# Replacing nanobody residues against a WbuC family cupin

The target was a WbuC family cupin fold metalloprotein from Oligoflexus.

Target sequence: MTEHNEDSSLAGRRVQTVDQTLLNQVSSQAQSSPRKRMNHNLHQLEDRVQRMLNALEPATYVRPHRHLDPPKFETFVILRGKTAVLIFSDEGRIENCIILSPNQTCIVDIPPGTWHSLVALEPGTVLIEAKDGPYIASTDKDFAAWAPRENSRDAAVWLEEVTHWILRHLSSQQGLPDENISARFHF

Starting nanobody (VHH), numbered sequentially along the chain: EVQLQASGGGLVQAGGSLRLSCAASGSSFSLDFMAWYRQSPGKERELVAKSFLGRTKYADSVKGRFTISNDAAKNTVDLQMNSLKPEDTAVYYCNADPFSRDGSTIRASEVWGQGTQVTVSS

In silico complex, binder last:
Amino acid sequence: MTEHNEDSSLAGRRVQTVDQTLLNQVSSQAQSSPRKRMNHNLHQLEDRVQRMLNALEPATYVRPHRHLDPPKFETFVILRGKTAVLIFSDEGRIENCIILSPNQTCIVDIPPGTWHSLVALEPGTVLIEAKDGPYIASTDKDFAAWAPRENSRDAAVWLEEVTHWILRHLSSQQGLPDENISARFHF
Amino acid sequence: EVQLQASGGGLVQAGGSLRLSCAASGSSFSLDFMAWYRQSPGKERELVAKSFLGRTKYADSVKGRFTISNDAAKNTVDLQMNSLKPEDTAVYYCNADPFSRDGSTIRASEVWGQGTQVTVSS
């Protein structure tokens, strides 16, 4: 019953595990890379659900983007470290900043068409991402026109300023007495 | 609750200058995101200048004449308007997105100040 008629696409599939060794390897690769970012795919590109590890570093610029055409749901689960998930208006204003850490808010689920980015707040940050598939490079992401291009001076300065802004909000013992105060921005 | 108060408007001759000030009141807060808009009679409200963490952007019609600046000590955002023209006549509004923290989420709210009239005579 077990020997003669395996579907080759299914027969090549095994139960996969993610352990601390793999997390350390992906983080080390991210830390060594020019982009300060590394993915590790658990999926094959043709799969109907993409599943991948994302290792991010504080210097990682994730260009604000959305998944609309085709529409894709996207779930992030933080495995270690700390990251901010930024949600933007169509004009590039921050609407929400959601702090993920393993022992607090640890999951964010992002519907199609939502402009978002991630900012790692600790070295060695790793998330697992699940997203509708299959992977098609030309349509995987819709980058925001108002967002700085990767590797630009504007991107580096934006990342530094936003990170400082996030950290200031996190370090406040009281926060603001009635409300936190800040403003919207555009790139 | 955050409230914004715009001031510094008035009547000025063409070529003159005015300085508008937007004071935020309430509890201690950050003015990281501020903007000035204006509205002339019969027209839509338009962006004049905005600031985010020291980065500024201006409408083309005011570039080189207007300067937005922050004064963290006074908790104000100012708009210096030089070389004023009659077409700068409008009600000027300041706008901010104060942020509040609820657990792990930092959320924006939109706040508008009352307008201040600027009238530039020829």
């Amino acid at each position: 019953m077990t020997e003669h008629n395996e579907d080759s696409s299914l027969a090549g599939r095994r139960v996969q595990t993610v352990d601390q060794t793999l997390l350390n390897q992906v983080s080390s690769q991210a830390q060594s890379s020019p982009r300060k970012r590394m993915n590790h795919n658990l999926h094959q590109l043709e799969d109907r659900v993409q599943r991948m590890l994302n290792a991010l570093e504080p210097a990682t610029y994730v260009r604000p983007h959305r998944h609309l055409d085709p529409p894709k749901f996207e779930t992030f689960v933080i495995l270690r470290g700390k990251t901010a998930v930024l949600i933007f208006s169509d004009e590039g204003r921050i609407e929400n900043c959601i702090i993920l850490s393993p022992n607090q808010t640890c999951i964010v689920d992002i519907p199609p068409g939502t402009w978002h980015s991630l900012v790692a707040l600790e070295p060695g940050t790793v998330l697992i991402e699940a997203k509708d598939g299959p992977y098609i490079a030309s349509t995987d992401k819709d980058f925001a026109a108002w967002a700085p291009r990767e590797n630009s001076r504007d991107a580096a300065v934006w990342l530094e300023e936003v990170t400082h802004w996030i950290l200031r909000h996190l370090s406040s013992q009281q926060g603001l007495p009635d409300e936190n105060i800040s403003a919207r921005f555009h790139f | 609750e955050v409230q914004l108060q715009a001031s510094g408007g008035g009547l000025v001759q063409a070529g003159g200058s005015l300085r508008l000030s937007c004071a935020a009141s309430g509890s201690s807060f950050s003015l990281d995101f501020m903007a000035w808009y204006r509205q002339s009679p019969g027209k839509e409200r338009e962006l004049v200048a905005k600031s985010f963490l020291g980065r500024t952007k201006y409408a083309d019609s005011v570039k080189g004449r207007f300067t937005i600046s922050n004064d963290a000590a006074k908790n104000t955002v100012d708009l210096q308007m030089n070389s004023l023209k009659p077409e700068d006549t409008a009600v000027y509004y300041c706008n901010a997105d104060p942020f509040s923290r609820d657990g792990s989420t930092i959320r924006a709210s939109e706040v508008w100040g009352q307008g201040t009239q600027v009238t530039v005579s020829s």

All structures and binding outcomes here were predicted, with no experimental measurements behind them.

## Leu31→Ala + Ser51→Thr + Asp97→Asn + Ser104→Asp

In the binder, Leu31 and Ser51 had no lasting target contact, and Asp97 grazed target Arg93. Ser104, in CDR3, paired backbones with target Ile99, packed against it and hydrogen-bonded to target Thr105.

Predicted engagement of the target persisted roughly unchanged, and the starting design remained the incumbent, the best so far. In a shifted pose, Asn97 rested on target Arg93 and binder Phe33 reached target Ile94. Asp104 kept the backbone pairing but packed on target Thr105 instead, also bonding to its backbone. These rearrangements brought no net gain.

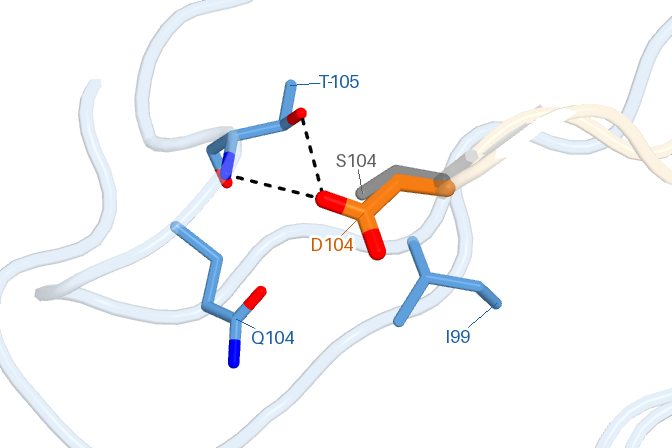
Ser104→Asp beside target Ile99, Gln104 and Thr105, with the old side chain gray, the new one orange and target residues blue. Only one of the repeated predictions is pictured each time, with dashes for its possible hydrogen bonds; a bond that most other predictions lack is treated as absent in the text.

## Phe99→Tyr

The binder's Phe99, in CDR3, lay against target Ile94 and Trp165. Adding a hydroxyl to its ring likely made the nanobody a far looser binder, and the mutant was dropped. It could not be placed reliably on the target, but a polar group may have been costly to bury between these hydrophobic side chains.

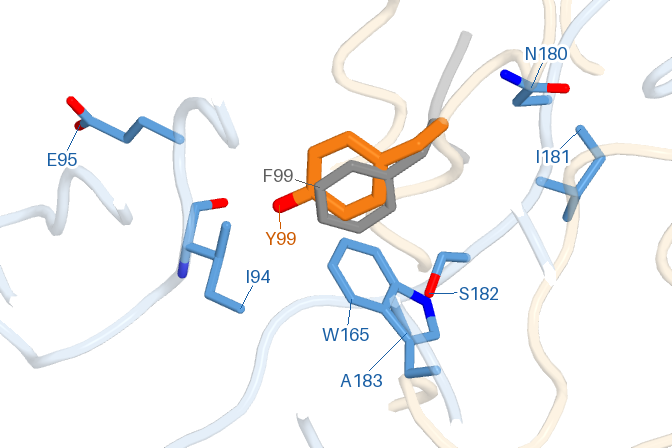
Phe99→Tyr overlaid on the incumbent's pose, near target Ile94 and Trp165.

## Ser30→Pro + Phe33→Trp + Leu53→Ile + Asp97→Arg

Binder Ser30 and Phe33 had no regular partners, Leu53 leaned on target Glu161 and Trp165, and Asp97 brushed target Arg93.

These replacements were expected to leave affinity about intact, so the incumbent stayed. The pose moved, with Trp33 meeting target Arg93 and Ile53 additionally reaching target Val162. Arg97 formed a salt bridge with target Glu95 and bonded to the backbone of target Ile94, but also pressed against target Arg93. Repulsion between the arginines may have offset the gains.

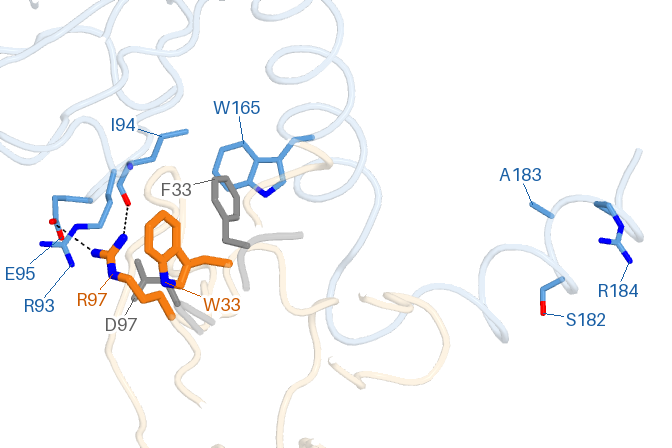
Asp97→Arg and Phe33→Trp with target Arg93, Ile94 and Glu95.

## Arg101→Leu

Arg101, in the binder's CDR3, rested against target Leu170. Here leucine sharply lowered predicted binding and was not kept. No dependable pose emerged. Placing one leucine beside another looked chemically reasonable, and the contacts did not explain the loss.

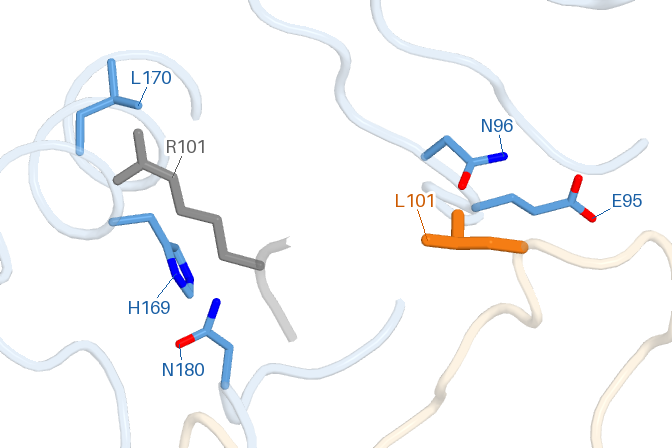
Arg101→Leu overlaid on the incumbent's pose, near target His169 and Leu170.

## Ser30→Thr + Leu53→Met + Arg101→Leu + Ser104→Asn

Binder Ser30 lacked a steady partner, Leu53 touched target Glu161 and Trp165, Arg101 touched target Leu170, and Ser104 bonded to target Ile99 and Thr105.

Modelled engagement intensified, and this mutant became the incumbent. In a shifted pose, Thr30 packed against target His169 and hydrogen-bonded to it, Met53 lay on target Trp165, and Leu101 met target Gln173. Asn104 preserved the serine's hydrogen bonds. No single replacement could be credited. Notably, the set included Arg101→Leu, so damaging alone, which suggested that its effect depended on the accompanying residues or the pose.

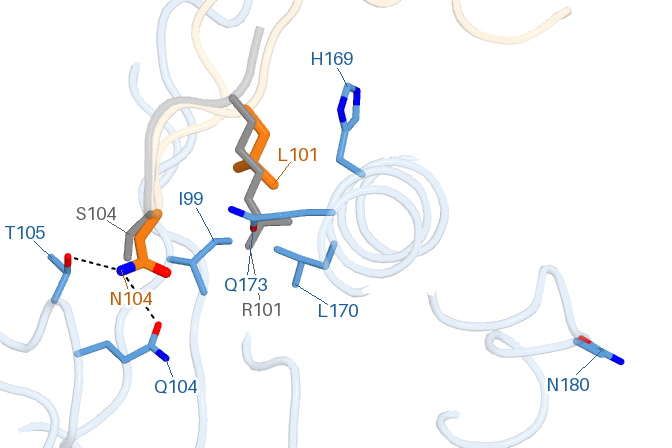
Ser104→Asn and Arg101→Leu with target Ile99, Thr105, Leu170 and Gln173.

## Phe33→Tyr

Phe33, in the binder's CDR1, had no persistent target contact. Tyrosine likely made the nanobody neither tighter nor looser, and the incumbent was retained. The new ring lay against target Arg93, a common partner for aromatic side chains, but this apparently added little.

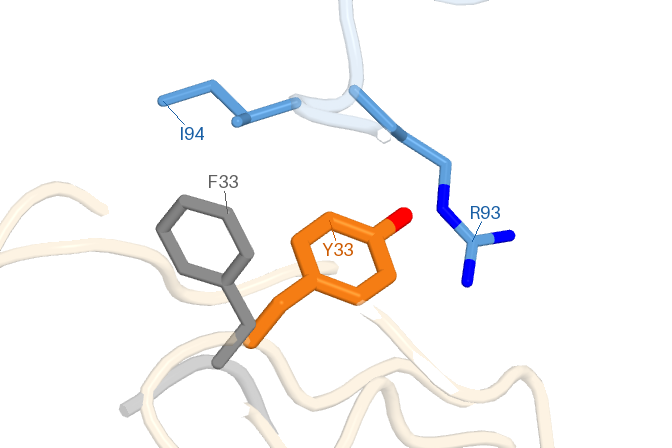
Phe33→Tyr beside target Arg93 and Ile94.

## Asp32→Met

The binder's Asp32 hydrogen-bonded to target Trp165 and His169, packed against that tryptophan and formed a salt bridge with target Arg168.

Methionine was expected to lower affinity greatly and was discarded. The mutant had no trustworthy pose. An uncharged, nonpolar side chain probably could not replace the carboxylate's polar links to the target helix.

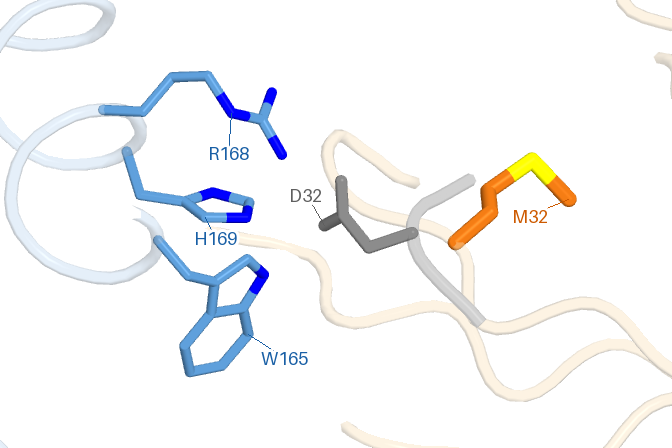
Asp32→Met overlaid on the incumbent's pose, near target Trp165, Arg168 and His169.

## Asn104→Asp

Binder Asn104 paired backbones with target Ile99 and hydrogen-bonded to target Thr105. Here aspartate steeply lowered computed binding, leaving the pose uncertain and the incumbent in place.

The two side chains are nearly the same shape, which pointed to the added charge. Yet Asp104 had been tolerated in the first mutant, so any such penalty seemed to depend on the rest of the binder.

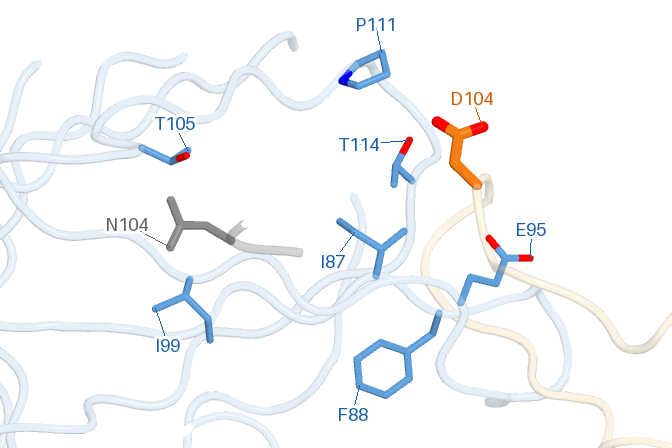
Asn104→Asp overlaid on the incumbent's pose, with target Ile99 and Thr105.

## Phe33→Leu

This replacement removed the ring of binder Phe33, which still had no steady target partner. Predicted engagement waned, and the mutant was set aside.

Leu33 only skimmed target Arg93. Elsewhere, binder Asn104 gained contact with target Gln104, while binder Asp32 lost its salt bridge to target Arg168. Since tyrosine had been tolerated, an aromatic ring at position 33 may have helped to position CDR1.

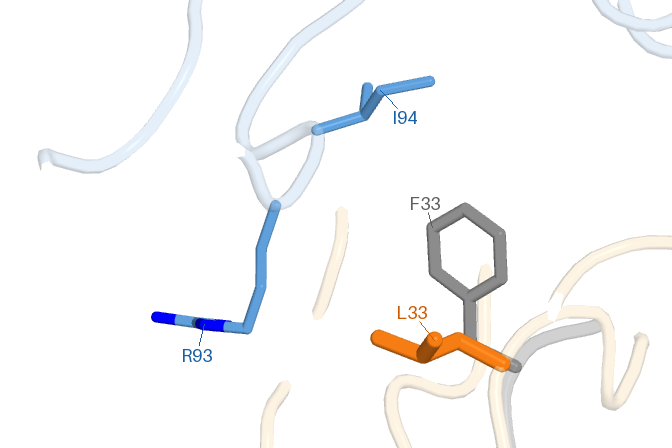
Phe33→Leu beside target Arg93 and Ile94.

## Phe52→Tyr

Phe52, in the binder's CDR2, sat against target Trp165. Tyrosine likely made the nanobody a much looser binder than the incumbent and was rejected. No convincing pose was found. The hydroxyl may have crowded the aromatic contact or been buried without a hydrogen-bonding partner.

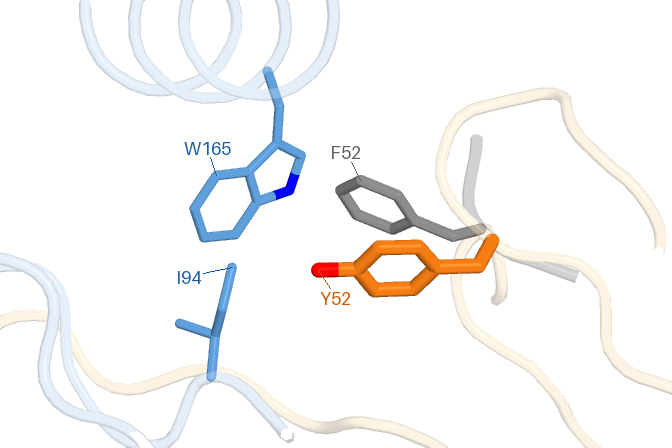
Phe52→Tyr overlaid on the incumbent's pose, near target Ile94 and Trp165.

## Met34→Thr

Met34, in the binder's CDR1, made no sustained contact with the target. Threonine was expected to raise affinity, and this mutant became the incumbent.

Thr34 made no sustained contact either, so direct interactions did not explain the gain. This position usually faces into a nanobody's core, where a smaller, branched residue might have adjusted how the loop sat.

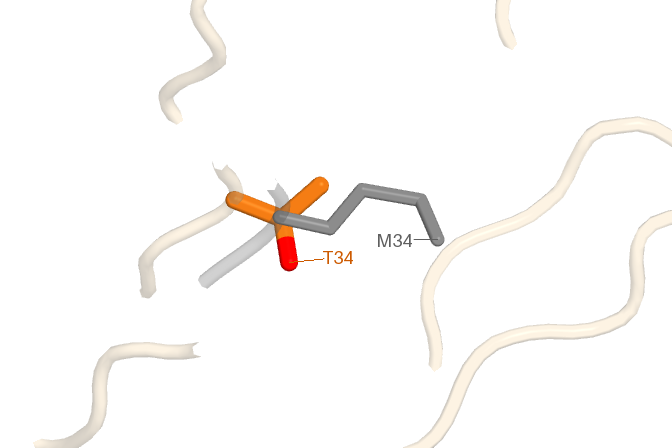
Met34→Thr, with no target residue close enough to be drawn.

## Thr30→Ile + Asp32→Arg + Ala108→Val + Glu110→Leu

Binder Thr30 now only grazed target His169, while Asp32 bonded to target Trp165 and His169. Ala108 paired backbones with target Glu95, and Glu110 formed a salt bridge with target Arg93.

Together the replacements drastically lowered modelled binding and were abandoned. Without a reliable pose the cause stayed uncertain, but two interacting carboxylates had been removed, and Arg32 may have been repelled by target Arg168.

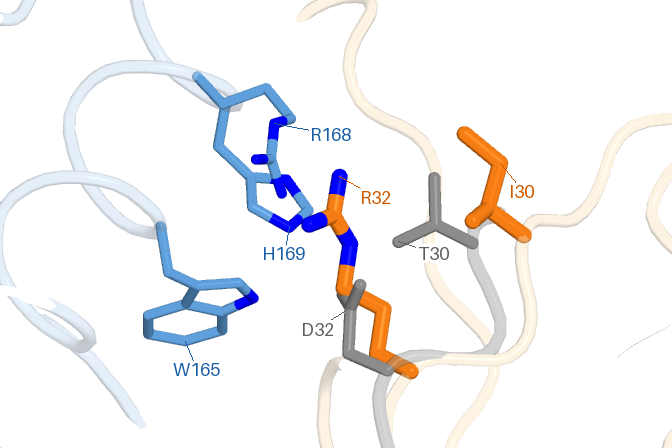
Asp32→Arg and Thr30→Ile overlaid on the incumbent's pose, near target Trp165, Arg168 and His169.

## Phe99→Tyr in the Thr34 background

Binder Phe99 still lay against target Ile94 and Trp165 when this replacement recurred. Computed engagement waned, though less severely than before, and phenylalanine stayed.

This time Tyr99 kept both packing partners and hydrogen-bonded to the backbone of target Ile94. Binder Arg55 also gained a bond to the backbone of target Asp154 and contact with target Trp158. The extra interactions perhaps failed to repay the cost of stripping water from the hydroxyl.

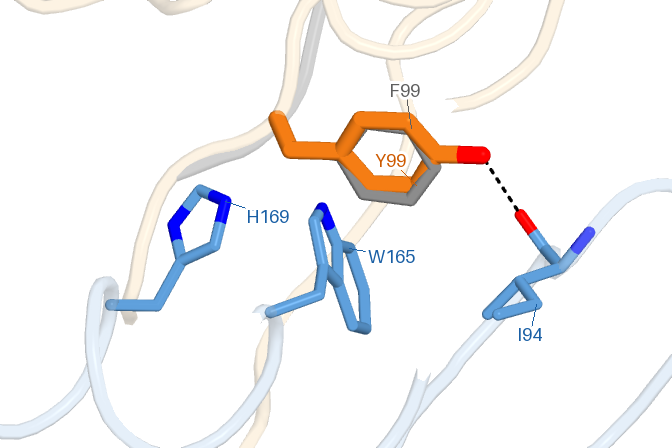
Phe99→Tyr with target Ile94, Trp165 and His169.

## Thr30→Ile + Met53→Arg + Leu101→Met + Asn104→Pro

Binder Thr30 brushed target His169, Met53 lay on target Trp165, Leu101 touched target Leu170 and Gln173, and Asn104 bonded to target Ile99 and Thr105.

This combination likely made a far looser binder and was not carried forward. Its pose was unresolved. Proline lacks a backbone NH and could have disrupted pairing with the target strand, while Arg53 put charge into a hydrophobic contact, but neither effect was isolated.

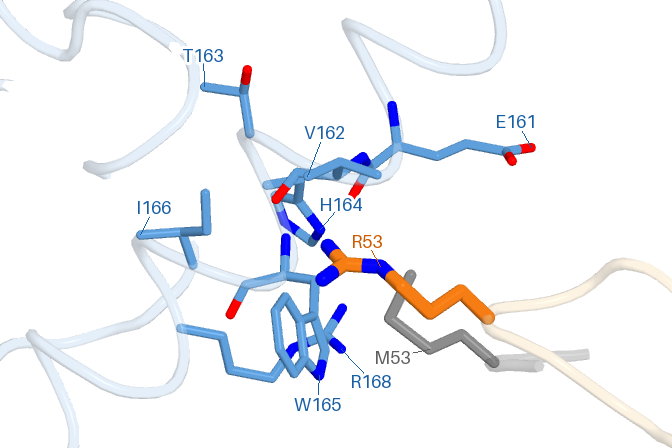
Met53→Arg overlaid on the incumbent's pose, near target Glu161, Trp165 and Arg168.

## Glu110→Asn

Glu110, in the binder's CDR3, formed a salt bridge with target Arg93. Asparagine was expected to lower affinity, so the incumbent held. The shorter, neutral Asn110 scarcely reached that arginine, suggesting that the charge pair had contributed to binding.

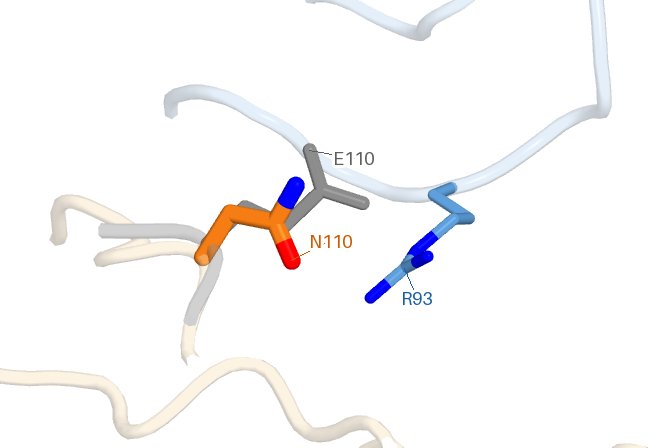
Glu110→Asn beside target Arg93.

## Phe33→Leu + Ala96→Lys + Phe99→Ile + Thr105→Glu

In this incumbent, Phe33 packed against target Arg93, which binder Ala96 lightly touched. Binder Phe99 contacted target Ile94 and Trp165, and binder Thr105 rested on target Asn96.

Here the replacements severely lowered predicted binding, gave no credible pose and were dropped. Leu33 had already been unfavorable alone. Losing the ring at position 99 and bringing lysine near target Arg93 may have compounded the damage.

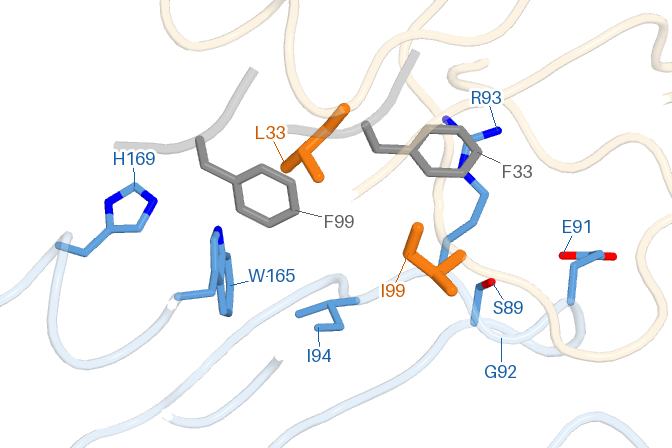
Phe99→Ile and Phe33→Leu overlaid on the incumbent's pose, near target Arg93, Ile94 and Trp165.

## Asp32→Ala + Phe52→Thr + Leu101→Ile + Thr105→Arg

Binder Asp32 and Phe52 both contacted target Trp165, with Asp32 also bonding to target His169. Leu101 lay on target Leu170 and Gln173, and binder Thr105 on target Asn96.

Modelled engagement waned dramatically, and the incumbent remained. The mutant could not be positioned with confidence. Removing two partners of target Trp165 at once was a plausible cause, although the CDR3 replacements could also have contributed.

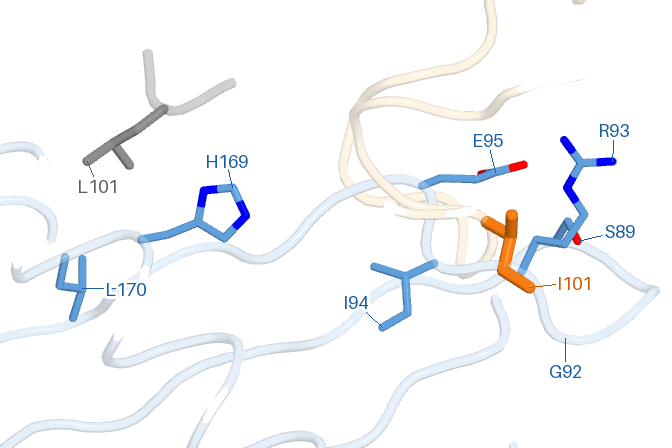
Leu101→Ile overlaid on the incumbent's pose, with target Ile94, His169 and Leu170.

## Thr30→Ala + Asp32→Glu + Leu101→Tyr + Gly103→Tyr

Binder Thr30 and Gly103 made glancing contact with target His169 and Gln173, respectively. Asp32 bonded to target Trp165 and His169, and Leu101 touched target Leu170 and Gln173.

These replacements likely made the nanobody much looser in its binding and were not adopted. No clear pose resulted. Glutamate kept the charge but may have overreached the aspartate's partners, and two bulky tyrosines may have crowded CDR3.

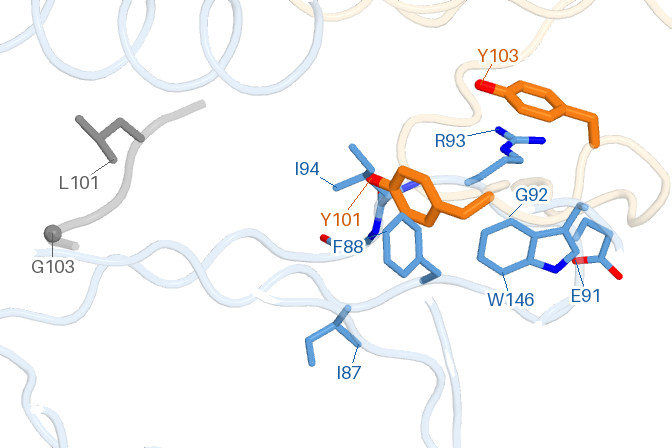
Leu101→Tyr and Gly103→Tyr overlaid on the incumbent's pose, with target Arg93, Ile94, Glu95 and Trp146.

## The resulting design

The best design overall carried Ser30→Thr + Met34→Thr + Leu53→Met + Arg101→Leu + Ser104→Asn. It was predicted to bind far better than the starting nanobody, with a confidently modelled interface.

Final sequence: EVQLQASGGGLVQAGGSLRLSCAASGSSFTLDFTAWYRQSPGKERELVAKSFMGRTKYADSVKGRFTISNDAAKNTVDLQMNSLKPEDTAVYYCNADPFSLDGNTIRASEVWGQGTQVTVSS

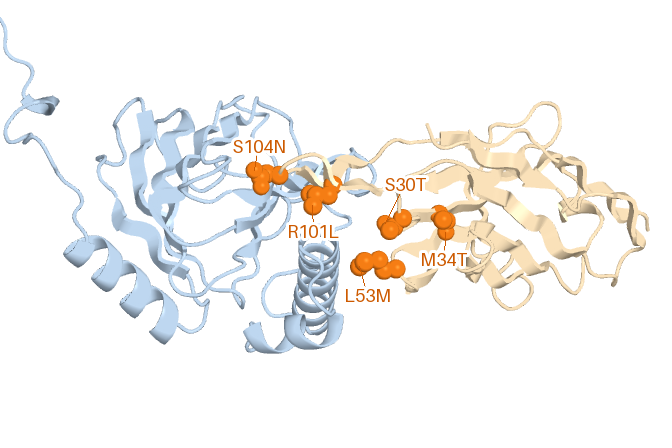
The whole final complex, with the target pale blue, the binder pale orange and side chains that differ from the start as orange spheres.

## What the predictions favored

The favored binder gripped both a helix and a strand of the target. On the helix, target Trp165 was surrounded by binder Asp32, Phe52, Met53, Phe99 and Ile106. The predictions preferred a hydrogen-bonding aspartate at 32 and phenylalanines at 52 and 99, with a nonpolar residue at 53. On either side, binder Arg55 paired with target Glu161 and binder Leu101 met target Leu170 and Gln173.

Along the strand, binder Asn104, Ile106 and Ala108 paired backbones with target Ile99, Cys97 and Glu95, although Ile106 was never varied. Nearby, target Arg93 was best served by an aromatic ring at binder position 33 and an acid at 110, with binder Asp97 supplying a further salt bridge. Away from the interface, threonine was preferred to methionine at binder position 34.

The predictions argued against adding hydroxyls at binder positions 52 or 99, replacing Asp32, neutralizing Glu110 or removing the ring at 33. Leucine at 101 and aspartate at 104 fared differently in different backgrounds, so choices there were best judged together with the rest of the binder.